The target is a two-component transcriptional regulator of the winged helix family from Chroococcales, possibly a single domain of it: MTTRQLFVKNNPIPLTMKEFELLKYLMSHPQKVLSREKILENVWGEGFQGESNVIEVYIRYLRIKIENEDHKRLIHTVRGVGYVLREG

The starting binder is a nanobody, numbered sequentially along its chain: QVQLQESGGGLVQAGGSLRLSCAASGSEFIFNAMGWYRQAPGKLRELVAAIQSDGSTTYADSVKGRFTISRDNAKNTVYLQMNSLKAEDTAVYYCNANLSFAIIRLGYWGQGTQVTVSS

Folding the sequences together gives this model.
């Protein structure tokens, strides 16, 4: 079985499966704005019937783990559209 | 989900050759780095060879001149051609693949394939 790990500044950081899937999806499309609908479909699956704010919850979880107080944001909100992974 | 499938290991006489392959499936992206590590019984896992998406390579001193790493980005596959094998090369060989962005790195490891070099 393939194992997987996240490192931030070379330190291992534990993620849940869903956090990992969300981060992987963002990292697969760096510097591209991904719509909330695309994120739901690709991370939670087509036909997802749960609360649509689930994305915002998991984006917050990721930000806590990969962005720290003295750093730049990596996951940026594009109001009314979605999110983008970029530096600066 | 990303899966790494190693193949090509086995038993070979000293002086012989093997070619390892590791295919990544479940991925729509190209890994920034792919490579091979090995672990012999009672020893720590050590880097054997790594290759970046731009083709640049790194080798452990113990394998330089004998092993060649290559990758096929279209197939998301990394290869290790192992020539002039020695008993010291006996180990489990693990495929490793990494996706990186800024300070973030997602690393994946295969389950390993046994290489045994008989004297």
């Amino acid at each position: 079985m393939t194992t997987r790990q996240l490192f931030v500044k070379n330190n291992p950081i534990p993620l849940t499966m869903k956090e990992f899937e969300l981060l992987k999806y963002l990292m697969s499309h760096p510097q591209k704005v991904l719509s909330r609908e695309k994120i739901l479909e690709n991370v939670w699956g087509e036909g997802f019937q749960g609360e649509s704010n689930v994305i915002e919850v998991y984006i917050r979880y990721l930000r806590i783990k990969i962005e720290n107080e003295d750093h730049k944001r990596l996951i940026h909100t594009v109001r009314g559209v979605g999110y983008v992974l970029r530096e600066g | 989900q990303v899966q790494l499938q190693e193949s090509g290991g086995g038993l070979v006489q000293a002086g012989g050759s093997l070619r390892l392959s590791c295919a990544a499936s479940g991925s729509e992206f190209i890994f920034n780095a792919m490579g091979w590590y090995r672990q012999a019984p009672g020893k720590l896992r050590e880097l054997v060879a790594a290759i970046q998406s731009d083709g640049s390579t790194t080798y452990a001193d113990s394998v330089k001149g004998r092993f060649t790493i290559s990758r096929d980005n279209a197939k998301n596959t990394v290869y290790l051609q192992m020539n002039s094998l020695k008993a010291e090369d006996t180990a489990v060989y693990y495929c490793n693949a990494n996706l990186s962005f800024a300070i973030i790195r997602l690393g994946y490891w295969g389950q390993g394939t046994q290489v045994t070099v008989s004297s």

All structures and binding outcomes here come from a computer model's predictions, and none is measured.

## Position 29 in CDR1

What does F29L do to the starting design, which serves as the first reference?

It is predicted to be harmless, and the reference stays. Like phenylalanine, leucine rests against the target's helical K24 and S28, so the aromatic ring appears dispensable. The binder's L106 also picks up target L23.

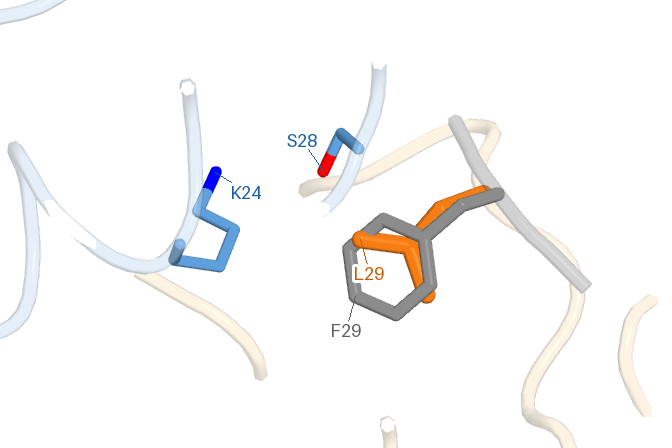
F29L beside target K24 and S28, with the old side chain gray, the new one orange and target residues blue. Throughout, dashed lines are the polar contacts of just the one model drawn; the text counts only contacts that most of the models share.

## Position 100 in CDR3

How does the S100G mutant fare?

Predicted affinity is far lower, and serine is kept. Either residue only grazes target M27, but the neighbors shift: binder F101 loses target R86, binder I103 loses target V8, and new backbone hydrogen bonds form to target E87. Glycine's flexibility may unsettle the loop.

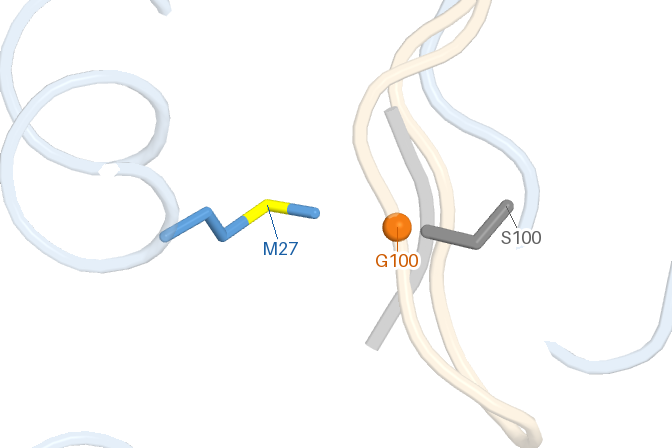
S100G near target M27.

## Positions 101, 102 and 106

What happens when F101Y, A102V and L106D come together?

The combination is predicted to be very harmful and is dropped. The model cannot place this mutant reliably. In the reference, F101 lies against target P30, L85, R86 and E87, A102 touches E87, and L106 sits among target L6, F20, K24 and M27. Burying aspartate in that largely greasy site is a plausible cost, though no edit is tested alone.

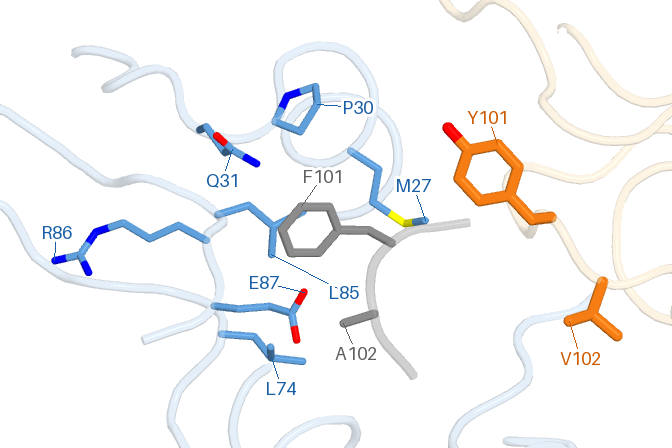
F101Y and A102V laid onto the reference pose, near target M27, P30, L85, R86 and E87.

## Positions 100, 104 and 106

How does the interface respond to S100E, I104S and L106K?

Predicted affinity falls sharply, with no dependable binding pose, so the reference stands. I104 normally covers target M27 and I66, and L106 shares M27. Serine and lysine would put polar groups on this hydrophobic surface, while glutamate adds a charge nearby. Any of these edits could contribute.

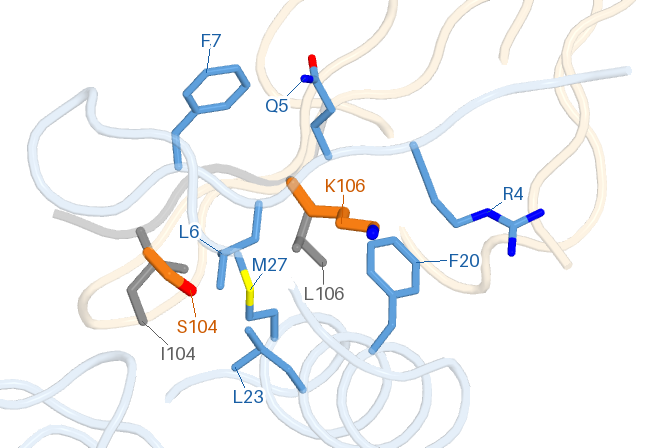
I104S and L106K laid onto the reference pose, near target L6, F7, F20, L23 and M27.

## Position 103

Does I103V in CDR3 make a difference?

It is predicted to be harmless, but is not adopted. Valine gives up isoleucine's contact with target V8, while still touching target K9 and pairing with its backbone. The V8 contact seems to add little here.

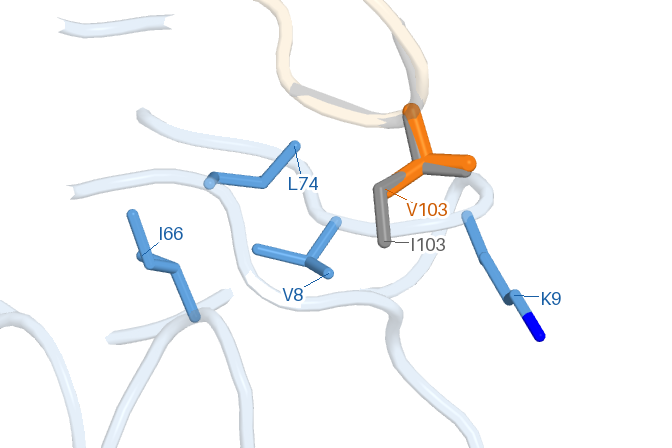
I103V beside target V8, K9, I66 and L74.

## Position 99

What comes of L99I in CDR3?

Predicted affinity is about the same, so leucine stays. Both isomers lie against target M27, which apparently accepts either shape. Elsewhere, binder L106 gains target L23 and binder Y108 loses target F20.

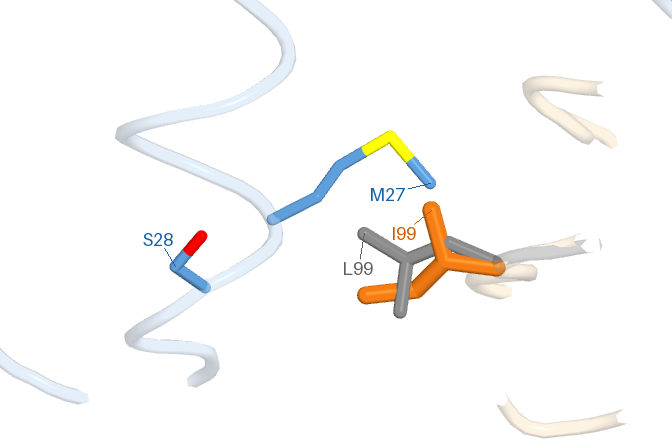
L99I beside target M27 and S28.

## Back to position 29

What about F29V?

This edit is predicted to be helpful, and the mutant becomes the reference. Valine keeps target S28 but no longer reaches target K24. Binder L106 gains target L23, but it also does so in the neutral F29L and L99I mutants, so that is not a sufficient explanation. A side chain shorter than leucine may simply fit better beside the helix.

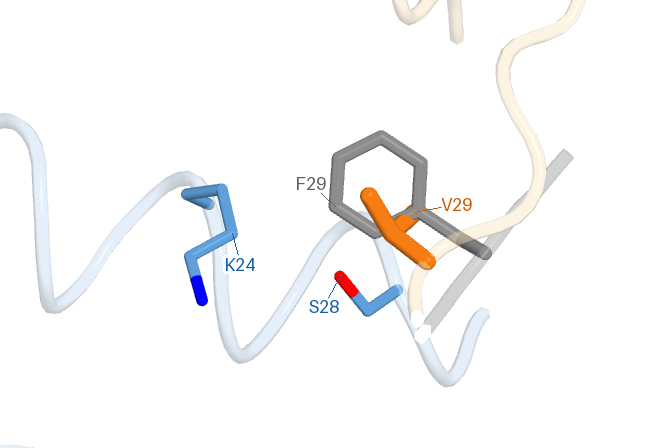
F29V beside target K24 and S28.

## Position 106

How does L106I in CDR3 compare with the reference?

Predicted affinity is higher, and the edit is carried forward. Isoleucine lets go of target L6 but holds F20, L23, K24 and M27. Binder L99 now reaches target K24, and the backbone of binder V2 hydrogen-bonds to target R4. Isoleucine stays hydrophobic and favors an extended backbone, which may suit a segment running along the target's strand.

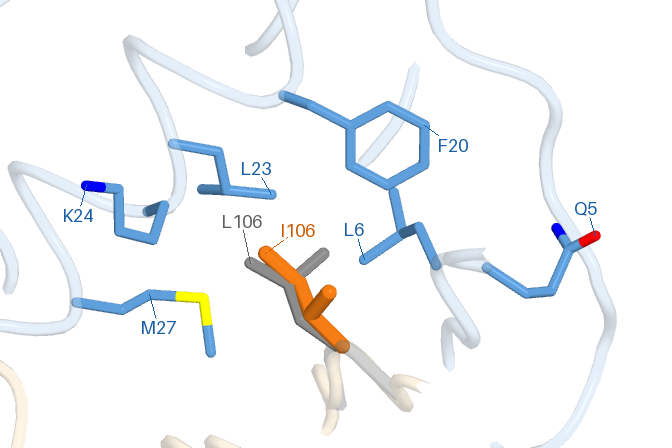
L106I among target L6, F20, L23, K24 and M27.

## Position 107

What is the effect of G107Y in CDR3?

It is predicted to be harmful, and glycine remains. The backbone hydrogen bond to target Q5 survives, the ring meets target F7, and binder W109 gains a hydrogen bond to Q5. However, binder R105 stops packing against F7, binder I104 loses target V8, and binder I106 loses target K24. So large a side chain seems to displace its neighbors.

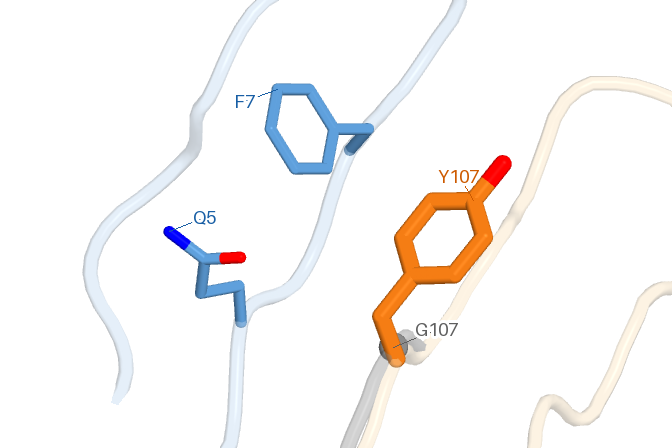
G107Y beside target Q5 and F7.

## Position 108

What follows from Y108F, at the end of CDR3?

Predicted affinity is lower, so the edit is set aside. Both rings lie against target T2 and R4, and the contacts do not explain the loss. The missing hydroxyl may suit these polar surroundings.

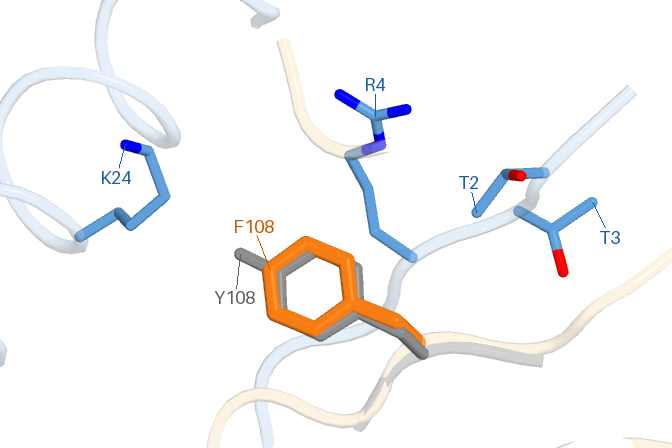
Y108F near target T2, T3, R4 and K24.

## Positions 99, 100 and 106

How does a mutant with L99F, S100P and I106M perform?

It has much lower predicted affinity and is discarded. Methionine keeps isoleucine's partners, proline just brushes target M27 as serine does, and F99 trades target K24 for S28. Hydrogen bonds from binder V2 to target R4 and from binder S27 to target K24 disappear, and binder I104 swaps target L74 for L23. The ring's bulk or proline's rigidity could be responsible, but the effects cannot be separated.

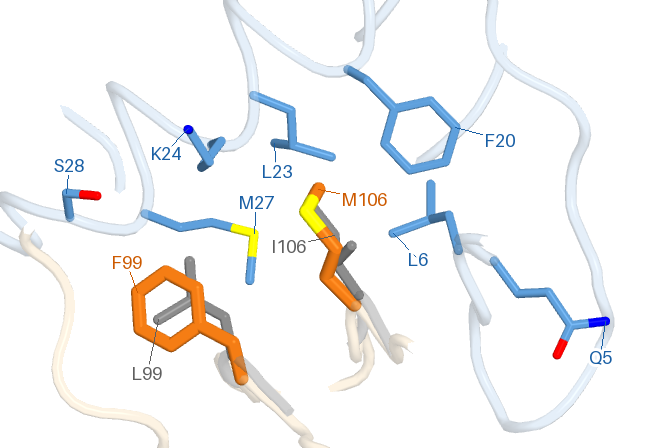
I106M and L99F near target F20, L23, K24, M27 and S28.

## Positions 103, 104 and 107

What do I103Y, I104L and G107A do together?

The set is predicted to be helpful, and all three edits enter the reference. Y103 keeps isoleucine's contacts with target V8 and K9, extends to H71, K72 and L74, and hydrogen-bonds to the K72 backbone. L104 covers target V8, M27, I66 and L74, as I104 does. A107 preserves the backbone bond to target Q5, and binder A102 gains target L74. Tyrosine's reach is an attractive explanation, although no mutant isolates it.

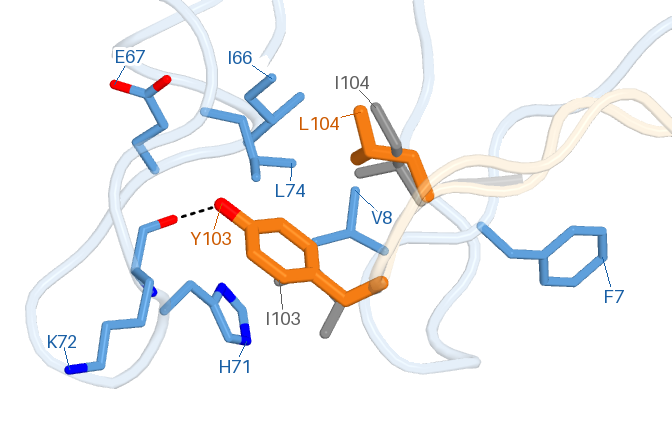
I103Y and I104L near target V8, I66, H71, K72 and L74.

## Back to position 108

What does Y108M do?

Predicted affinity drops steeply, and tyrosine is retained. Methionine leaves target T2 and R4 for K24. The binder's N-terminus moves too: its V2 bonds to target K24 instead of R4, and its Q3 loses a hydrogen bond to target T2. Taken with Y108F, this suggests that both the ring and the hydroxyl matter.

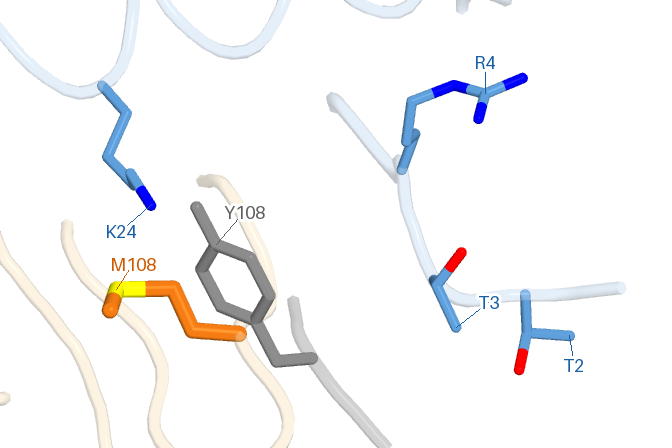
Y108M near target T2, T3, R4 and K24.

## Position 105

Does R105K in CDR3 change anything?

The swap is predicted to be harmless, and the reference keeps arginine. Lysine makes the same backbone hydrogen bond to target F7 and also lies against that residue. Either long, positively charged side chain appears adequate.

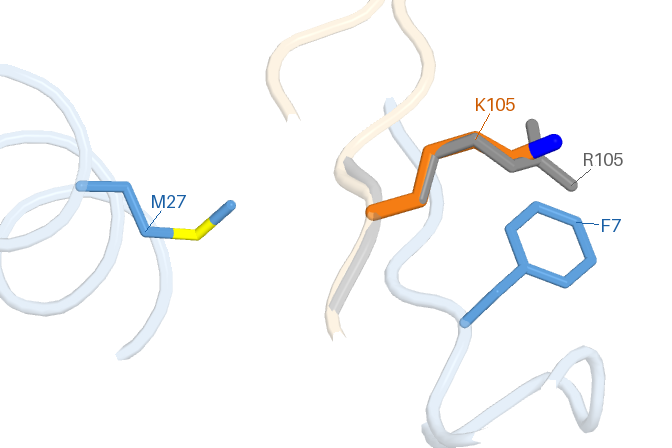
R105K near target F7 and M27.

## Position 102

How does A102L in CDR3 turn out?

Predicted affinity barely moves, so alanine stays. Leucine still touches target E87 but loses L74, and binder F101 loses its own contact with E87. The extra bulk seems tolerated without finding a new partner.

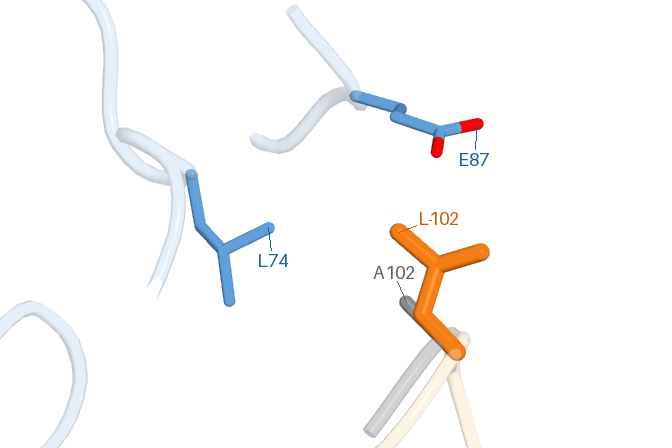
A102L beside target L74 and E87.

## Positions 99, 104 and 105

What results from combining L99V, L104Y and R105F?

These edits are predicted to be very harmful, and none is kept. With no trustworthy pose, their contacts are unknown. Tyrosine may be too large or polar for L104's place among target V8, M27, I66 and L74. Shortening L99 beside target K24 and M27, or removing R105's charge beside target F7, could also matter.

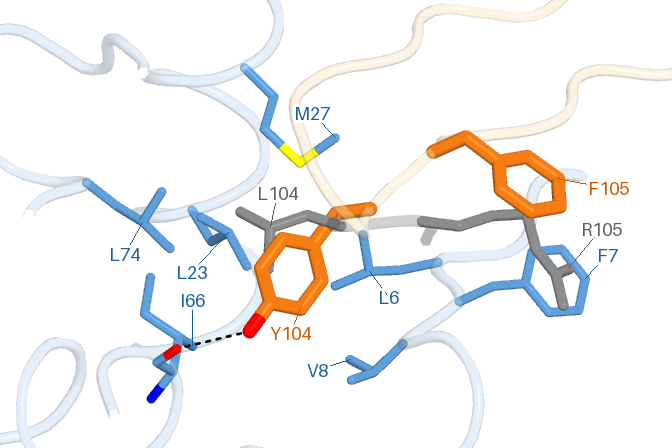
L104Y and R105F laid onto the reference pose, near target F7, V8, M27, I66 and L74.

## Position 27

What is the outcome of S27Q in CDR1?

It is predicted to be harmless, and the reference is unchanged. Serine hydrogen-bonds to target K24, whereas the longer glutamine bonds to target S28. Binder V2 and Q3 lose their hydrogen bonds to target R4 and T2, suggesting that these peripheral bonds are not essential.

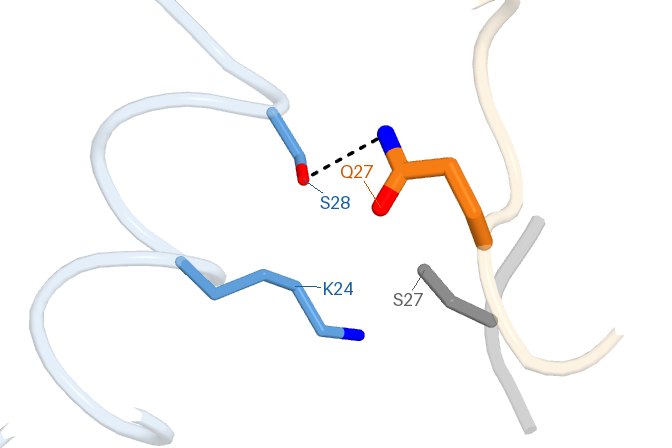
S27Q beside target K24 and S28.

## Back to position 99

How does the L99Y mutant fare?

Predicted affinity is lower, and leucine is kept. Tyrosine touches target K24 but loses M27, which both leucine and isoleucine cover. Binder Q1, V2 and S27 also lose contacts with target M17, R4 and K24, respectively. A compact aliphatic side chain probably fits this helix face better than a ring.

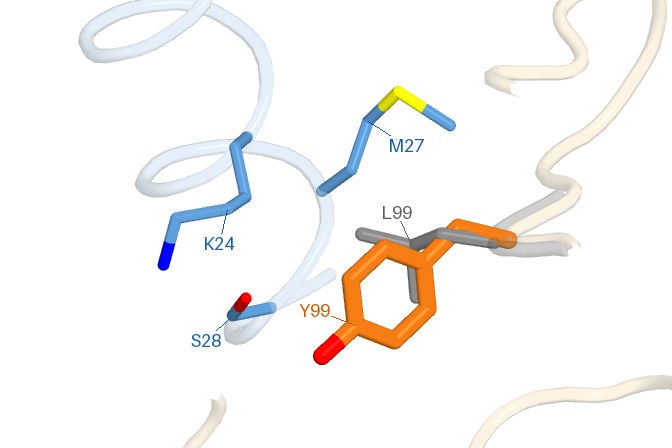
L99Y beside target K24, M27 and S28.

## The resulting design

The best design overall carries F29V, I103Y, I104L, L106I and G107A. Its predicted affinity is far higher than that of the start, and its interface is modelled with confidence.

Its sequence is: QVQLQESGGGLVQAGGSLRLSCAASGSEVIFNAMGWYRQAPGKLRELVAAIQSDGSTTYADSVKGRFTISRDNAKNTVYLQMNSLKAEDTAVYYCNANLSFAYLRIAYWGQGTQVTVSS

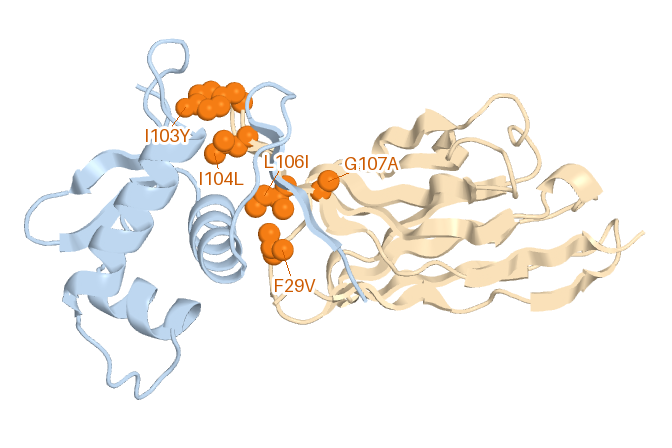
The whole final complex, with the target pale blue, the binder pale orange and side chains that differ from the start as orange spheres.

## What this target wants

The predictions favor a binder that runs alongside the target's N-terminal strand, with binder positions 103, 105, 107 and 109 making backbone hydrogen bonds to target K9, F7, Q5 and T3. Position 105 accepts arginine or lysine, while 107 does better with a small residue than with tyrosine.

Beside that pairing, they favor aliphatic side chains on the target's hydrophobic surface: leucine or isoleucine at binder 99 against M27, the same at 104 against M27 and I66, and isoleucine at 106 against F20 and L23. Aromatic residues fill the flanks. Binder F101 lies by target P30 and L85, binder Y103 reaches target H71 to L74, and tyrosine is preferred at binder 108, by target T2 and R4. Valine is favored at binder 29, while 27 and 102 allow some latitude.

The predictions argue against glycine at binder 100, tyrosine at 99 or 107, and phenylalanine or methionine at 108. Proline at 100, polar residues at 104 and charges at 106 also look risky, although they appear only in combination with other edits.